Engineer: The target is a DUF2285 domain-containing protein from an unclassified Mesorhizobium.

Target sequence: MKPGLLEEVPWSDDSMTVYDKENYTIYLQILDACADNATIEEMAELILGIDPALEPVRARNAVRSHIDRANWMVTTGSKHLFAG

Starting nanobody, numbered sequentially along the chain: QVQLVESGGGLAKPGGSLRLSCVATGTISSDSRMGWYRQAPGKDRELVAEIIGRFFTDYADSVKGRFTISRDDAKNAVYLQMSDLKSEDTAVYYCNIILIEVGRYRVTEYDYWGQGTRVTVSS

Predicted complex (target, then binder):
């Protein structure tokens, strides 16, 4: 797994976390790959740096965790910015 | 090939207001990160406020409730509205824009800085 990444994304329903801010580009990559119908194994290996053959459960968990957080950010999370 | 032009700095009295502007030459994507940093004499540069993408903002604790960051994509601009100014806000303020280009397996970041605009708060 690439340095600084977690299998389970730290979650807040109210805001971006420190992890989110530090890994914003990972979420952008995940969203781009999902839109292009990449497989979970492909995203695990090439975006998160997890070998899906050696660690298949970790790969699936990490990809799903990051997908869920990225989707939150573009739907629910974007609604938490207050209009001035 | 992005250049940043800052304006709006100057002299203010405690309790006063200033609005900093930073206008970029060239196209800024909605995925970009934009921010204001400041450096007071003898201190390290510190983050004041940032916008991550179009909607997420973060502020230094020392400026929460007093400063507001905003962006205007039509003008390729980022702003810092400063209110209730204090002497501790005296610093050179720098605009920062990180352009983010995303490929499936590659991310490229282009980091741009303005030259700085001086803000002085004194009685």
């Amino acid at each position: 797994m690439k340095p600084g990444l977690l299998e389970e994304v730290p979650w807040s329903d109210d805001s971006m976390t420190v992890y989110d801010k530090e890994n914003y580009t990972i979420y952008l990559q995940i969203l781009d790959a999902c839109a292009d119908n990449a497989t979970i194994e492909e995203m695990a290996e090439l975006i998160l740096g997890i070998d899906p053959a050696l660690e298949p459960v970790r790969a699936r968990n990490a990809v799903r965790s990051h997908i869920d957080r990225a989707n939150w950010m573009v739907t629910t999370g974007s609604k938490h910015l207050f209009a001035g | 090939q992005v250049q940043l032009v800052e304006s709006g700095g100057g002299l203010a009295k405690p309790g006063g207001s200033l609005r900093l502007s930073c206008v970029a030459t060239g196209t800024i994507s909605s995925d970009s990160r934009m921010g204001w940093y400041r450096q007071a004499p003898g201190k390290d540069r510190e983050l004041v406020a940032e916008i991550i993408g179009r909607f997420f903002t973060d502020y230094a604790d020392s400026v929460k409730g007093r400063f507001t960051i905003s962006r205007d994509d039509a003008k390729n601009a980022v702003y810092l509205q400063m209110s209730d100014l204090k002497s501790e806000d005296t610093a050179v303020y720098y605009c920062n824009i990180i352009l983010i280009e995303v490929g499936r397996y590659r991310v490229t970041e282009y980091d741009y800085w303005g030259q700085g605009t001086r803000v002085t708060v004194s009685s």

All structures and outcomes here come from computer prediction rather than laboratory measurement.

What happens on changing the binder's Val107 to Ala, in CDR3?

Analyst: It is a predicted gain and becomes the best design so far. Valine rests against target Thr25 and Gln29, while alanine keeps only Gln29, and binder Glu109 gains a hydrogen bond to Thr25. The smaller side chain may make room for that bond.

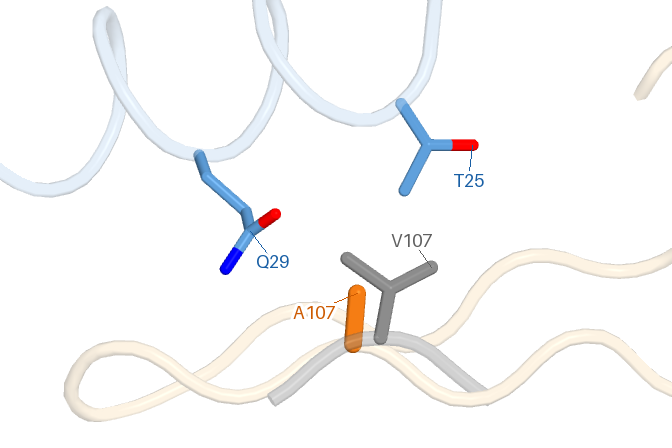
Val107 to Ala, with the old side chain gray, the new one orange and target Thr25 and Gln29 blue. Only one of the repeated predictions is pictured each time, with dashes for its possible hydrogen bonds; some don't hold up in repeat predictions, and the text doesn't count them.

Engineer: And taking that Ala107 to Leu?

Analyst: That is a large predicted loss, so alanine stays. Leucine restores contact with target Thr25, but the hydrogen bonds from binder Glu109 and Arg33 disappear. Bulk here seems to disturb the polar contacts.

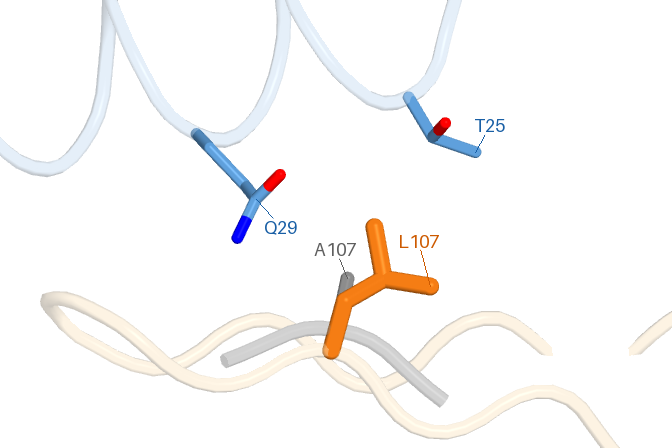
Ala107 to Leu, beside target Thr25 and Gln29.

Engineer: What about Arg33 to Trp, in CDR1?

Analyst: It underperforms badly in silico and is dropped. Tryptophan keeps the contact with target Tyr24 and lies against Lys21, but loses arginine's hydrogen bond to the Lys21 backbone. Binder Glu109 also loses its bond, and a new salt bridge from binder Glu50 to target Lys21 apparently cannot compensate.

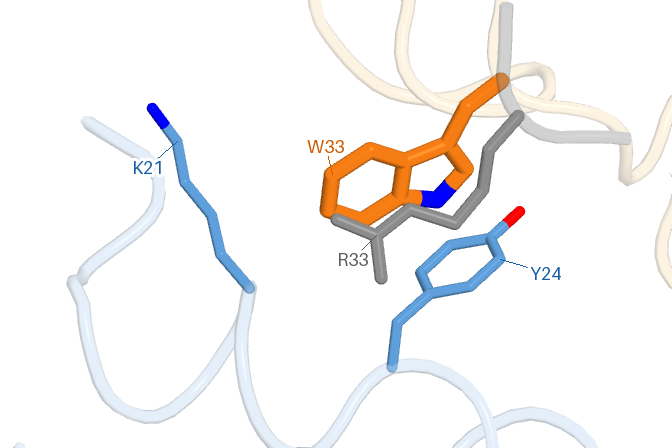
Arg33 to Trp, beside target Lys21 and Tyr24.

Engineer: How does Tyr105 to Phe fare, in CDR3?

Analyst: It is predicted to strengthen binding and is kept. Removing the hydroxyl costs a hydrogen bond to target Glu42, yet the ring still meets Ala38, Glu42, Leu46 and Ile47, and adds Met43. This largely nonpolar patch probably prefers a ring with no polar group to bury.

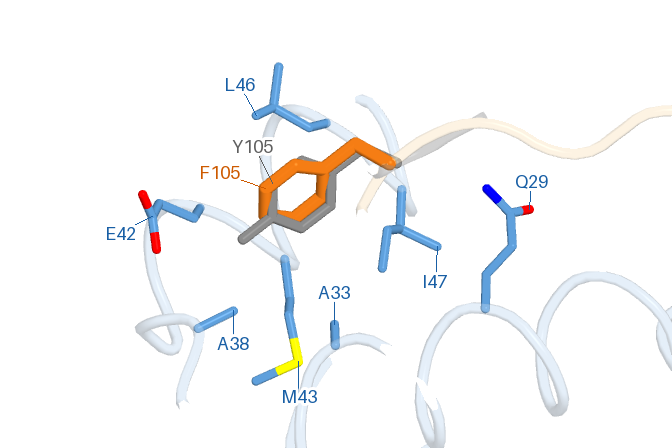
Tyr105 to Phe, among target Gln29, Ala33, Ala38, Glu42, Met43, Leu46 and Ile47.

Engineer: And Tyr59 to Phe, in CDR2?

Analyst: That is predicted to be tolerated, without benefit, so it is not adopted. Neither ring makes lasting contact with the target.

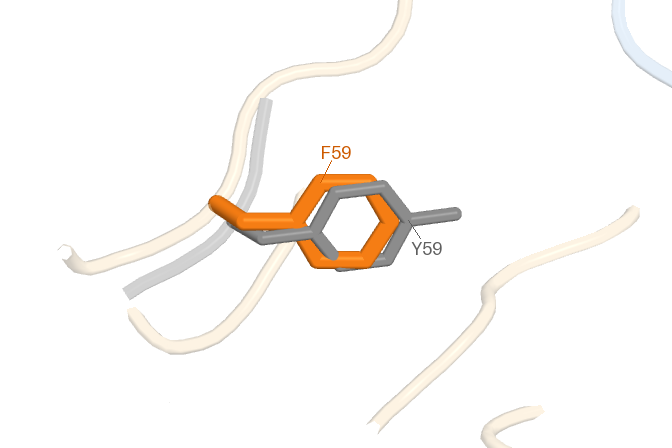
Tyr59 to Phe, with no target residue near enough to draw.

Engineer: What does Gly103 to Gln do in CDR3?

Analyst: It is neutral in silico, and glycine stays. Glycine only grazes target Asp32, and glutamine finds no steady partner. Binder Phe105 gains a backbone hydrogen bond to target Gln29, to no evident advantage.

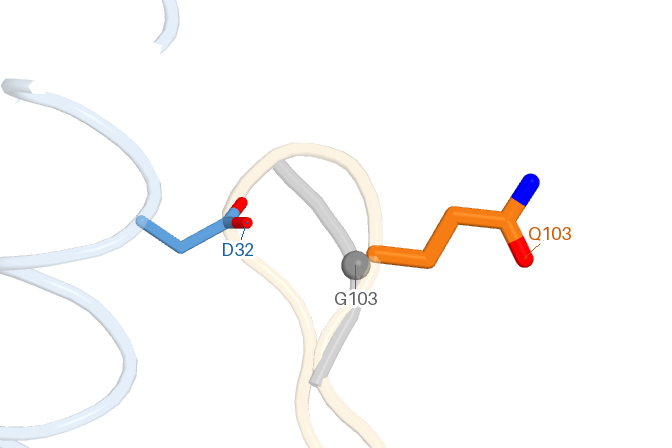
Gly103 to Gln, near target Asp32.

Engineer: Suppose a candidate combines Arg33 to Lys, Phe55 to Tyr, Phe105 to Tyr and Ala107 to Leu?

Analyst: It is predicted to weaken binding greatly and is discarded. Binder Lys33 lacks the bond to the target's Lys21 backbone. In CDR2, Tyr55 keeps target Met73 and Val74 but trades Tyr24 and Ser78 for Leu28. Binder Tyr105 retains only target Leu46, and Leu107 again meets target Thr25. Leucine is already damaging alone, but each change's share here is unclear.

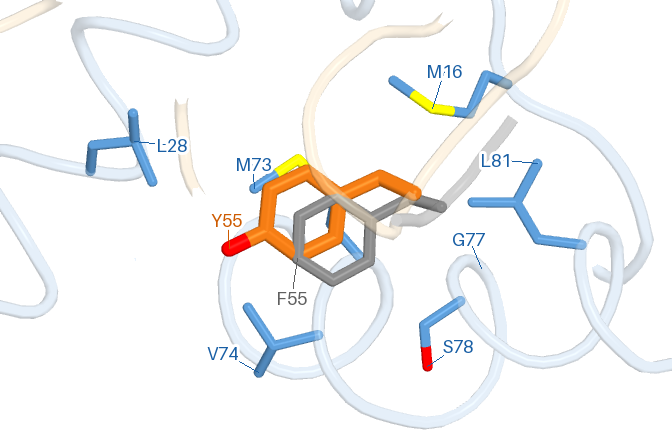
Phe55 to Tyr, with target Met16, Leu28, Met73, Val74, Gly77, Ser78 and Leu81.

Engineer: What about Glu109 to Asp, in CDR3?

Analyst: It underperforms in silico, so glutamate remains. Aspartate has the same charge but is one carbon shorter, and the hydrogen bond to target Thr25 fades to a marginal contact. Reach appears to matter.

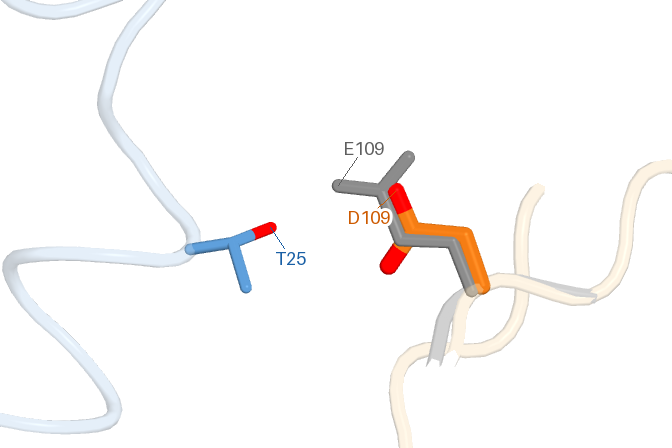
Glu109 to Asp, beside target Thr25.

Engineer: How about Asp31 to Gly with Phe55 to Tyr, Phe105 to Tyr and Ala107 to Leu?

Analyst: The predicted loss is large, and none is kept. In CDR1, Asp31 normally touches target Leu28 and makes a backbone hydrogen bond to Tyr24. This candidate cannot be placed reliably on the target, so its contacts offer no explanation, though Leu107 is again a suspect.

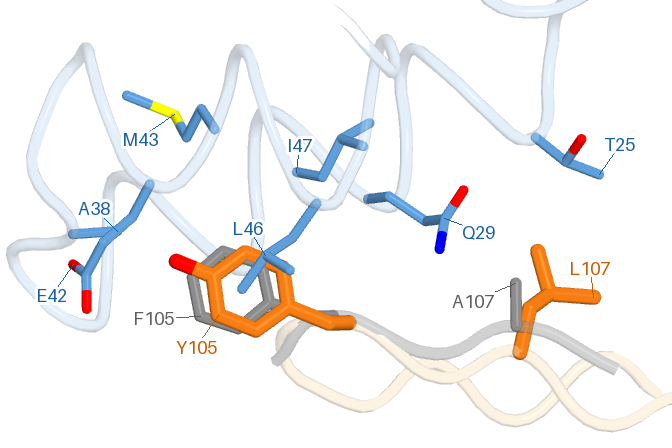
Phe105 to Tyr and Ala107 to Leu, with target Thr25, Gln29, Ala38, Glu42, Met43, Leu46 and Ile47.

Engineer: And Asp58 to Ser, Ile100 to Lys, Phe105 to Gly and Arg106 to Thr?

Analyst: Together they are predicted to be severely damaging and are rejected. In the best design so far, Asp58 forms a salt bridge with target Lys21, Ile100 sits against target Tyr24, Thr25 and Leu28, Phe105 covers its nonpolar patch, and Arg106 skims target Gln29. Losing a charge pair and so much hydrophobic surface is a plausible cause, but the new binding arrangement is too uncertain to tell.

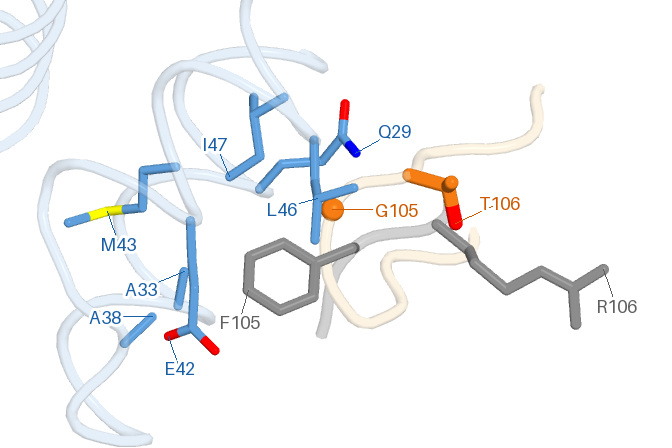
Phe105 to Gly and Arg106 to Thr, overlaid on the earlier design's pose, with target residues including Gln29, Glu42, Leu46 and Ile47.

Engineer: What follows from Arg104 to Leu, in CDR3?

Analyst: The prediction is essentially unchanged, and arginine stays. Its salt bridges to target Asp36 and Glu42 give way to a faint contact with Asp32, while binder Phe105 picks up target Ala33. Those bridges may contribute little, as is common for charges exposed to water.

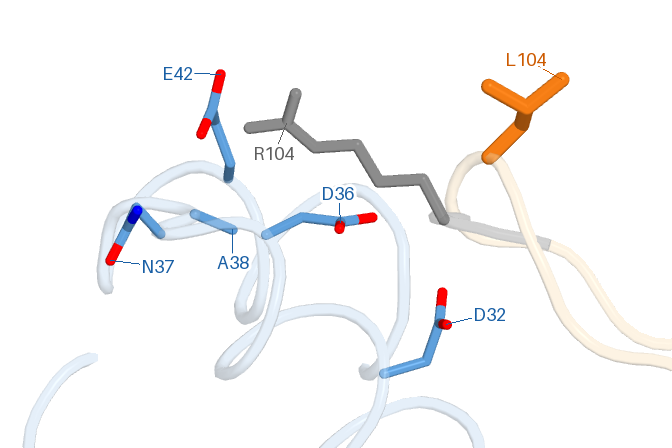
Arg104 to Leu, near target Asp32, Asp36, Asn37, Ala38 and Glu42.

Engineer: And Arg106 to Lys, in the same loop?

Analyst: It comes out level in silico and is not taken up. Both side chains are positive, and both merely brush target Gln29.

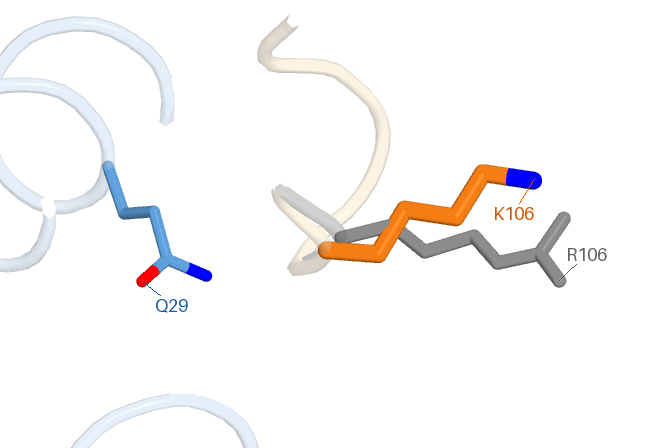
Arg106 to Lys, near target Gln29.

Engineer: What about combining Phe56 to Trp, Tyr59 to Phe, Gly103 to Arg and Tyr110 to Asp?

Analyst: This candidate outperforms the best design so far in silico, and all four changes carry forward. In CDR2, Phe56 contacts target Met16 and Trp72, and tryptophan extends that to Asp20, Tyr27 and Met73. Binder positions 59 and 110 have no steady contact before or after, and 103 still only grazes target Asp32. Binder Phe105 also gains target Ala33 and a backbone hydrogen bond to Gln29. The larger ring at 56 is a plausible contributor, but no candidate isolates it.

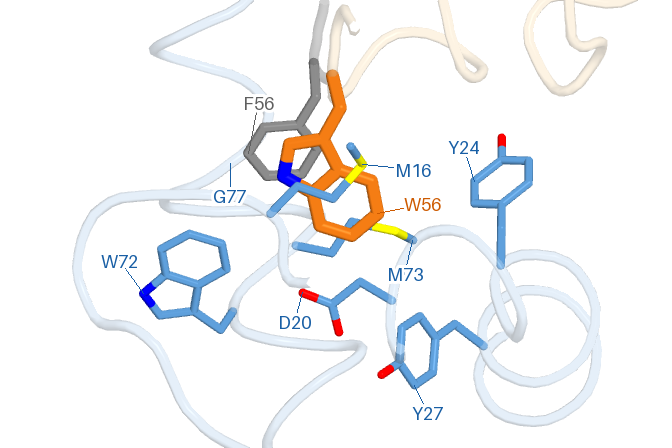
Phe56 to Trp, among target Met16, Asp20, Tyr24, Tyr27, Trp72, Met73 and Gly77.

Engineer: How do Glu50 to Pro, Ile52 to Asn, Arg54 to Gln and Arg106 to Gln fare together?

Analyst: They bring a large predicted loss and are set aside. Binder Ile52 lies against target Met16 and Tyr24, whereas asparagine hardly reaches Tyr24. Binder positions 50 and 54 lose their faint contacts, 106 remains marginal, and Arg33 loses its hydrogen bond. A polar residue at 52 may suit that surface poorly, or proline may distort CDR2; the effects cannot be separated.

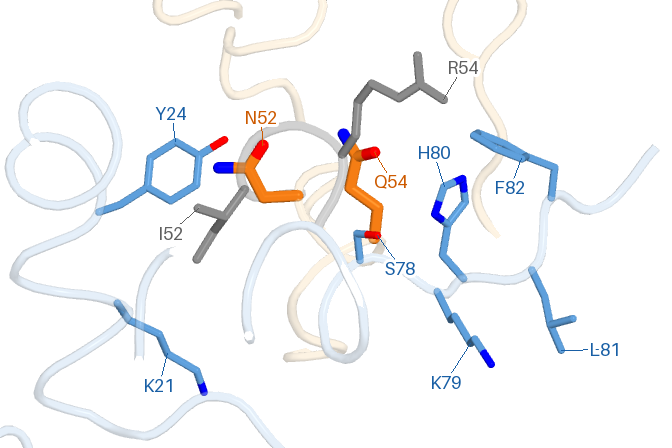
Ile52 to Asn and Arg54 to Gln, with target Lys21, Tyr24 and Ser78 through Phe82.

Engineer: What does Phe55 to Ala do?

Analyst: It is predicted to weaken binding, so phenylalanine stays. The ring contacts target Tyr24, Met73 and Val74, while alanine sits by Leu81 and Phe82 instead. Binder Trp56 also shifts, losing target Asp20, Tyr27 and Met73, which suggests that Phe55 helps seat the loop.

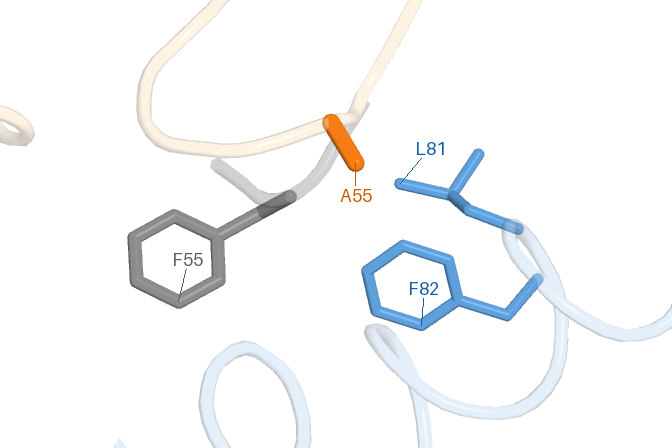
Phe55 to Ala, with the old binder overlaid on the new pose, beside target Leu81 and Phe82.

Engineer: And Ile52 to Val?

Analyst: That is predicted to be tolerated, with no gain, and isoleucine remains. Valine keeps target Tyr24 but loses Met16, while binder Trp56 exchanges target Asp20, Tyr27 and Trp72 for Lys21 and Tyr24. A smaller nonpolar side chain seems sufficient.

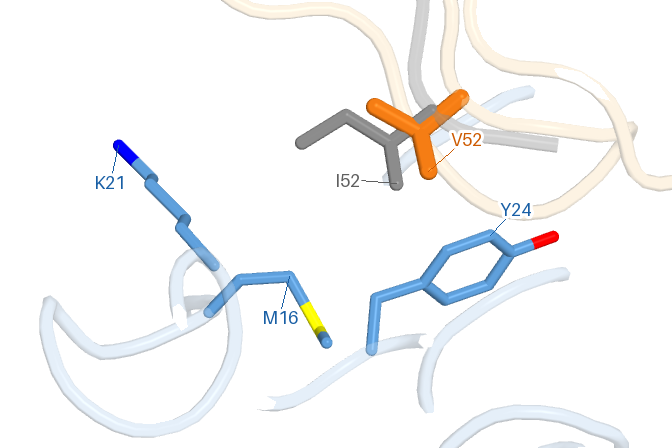
Ile52 to Val, beside target Met16, Lys21 and Tyr24.

Engineer: What about Ile98 to Leu, in CDR3?

Analyst: It makes no appreciable difference in silico and is left out. Neither side chain steadily engages the target.

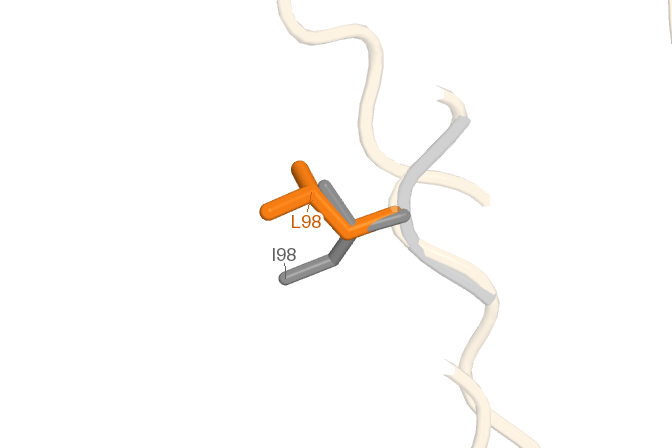
Ile98 to Leu, with no target residue near enough to draw.

Engineer: And Arg33 to Gln?

Analyst: It is a predicted loss, so arginine is retained. Glutamine still touches target Tyr24 but misses the Lys21 backbone, and binder Trp56 slips off target Asp20, Tyr27 and Trp72. Tryptophan and lysine at 33 also lack that backbone bond, suggesting it needs arginine's long reach and guanidinium group.

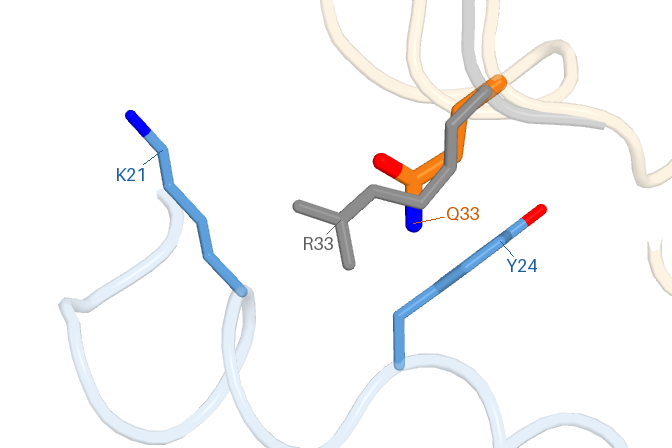
Arg33 to Gln, beside target Lys21 and Tyr24.

Engineer: Which design is best overall?

Analyst: The one carrying Phe56 to Trp, Tyr59 to Phe, Gly103 to Arg, Tyr105 to Phe, Val107 to Ala and Tyr110 to Asp. It far outperforms the starting nanobody in silico, and its interface is predicted with confidence.

Final sequence: QVQLVESGGGLAKPGGSLRLSCVATGTISSDSRMGWYRQAPGKDRELVAEIIGRFWTDFADSVKGRFTISRDDAKNAVYLQMSDLKSEDTAVYYCNIILIEVRRFRATEDDYWGQGTRVTVSS

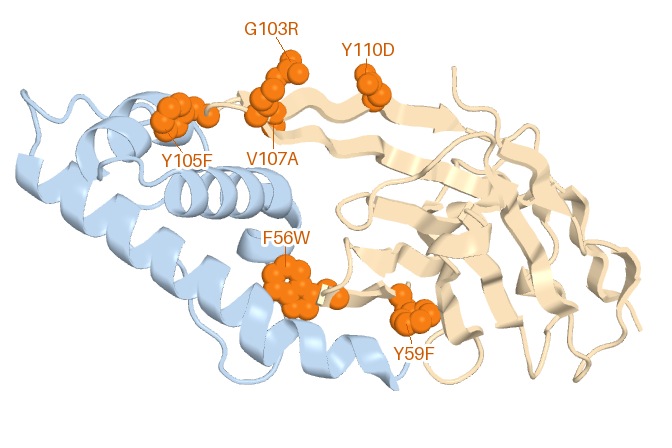
The whole final complex, with the target pale blue, the binder pale orange and side chains that differ from the start as orange spheres.

Engineer: What does this target want from a binder?

Analyst: The predictions favor aromatic rings on two largely nonpolar patches. Binder Phe105 covers target Ala38, Leu46 and Ile47, while Phe55 and Trp56 cover target Met16, Tyr24 and Trp72 through Val74, though the support for tryptophan comes only from a combined change. Aliphatic side chains at binder 52, 100 and 102 line the target helix around Tyr24 and Leu28, and binder Asp58 pairs with target Lys21.

They also favor long polar side chains, Arg33 for the target's Lys21 backbone and Glu109 for its Thr25, along with a small alanine at binder 107. Binder positions 59, 98, 103, 104 and 106 tolerate the single changes tried. The predictions argue against adding bulk at 107, shortening Glu109, replacing Arg33, removing the ring at 55 or restoring the hydroxyl at 105.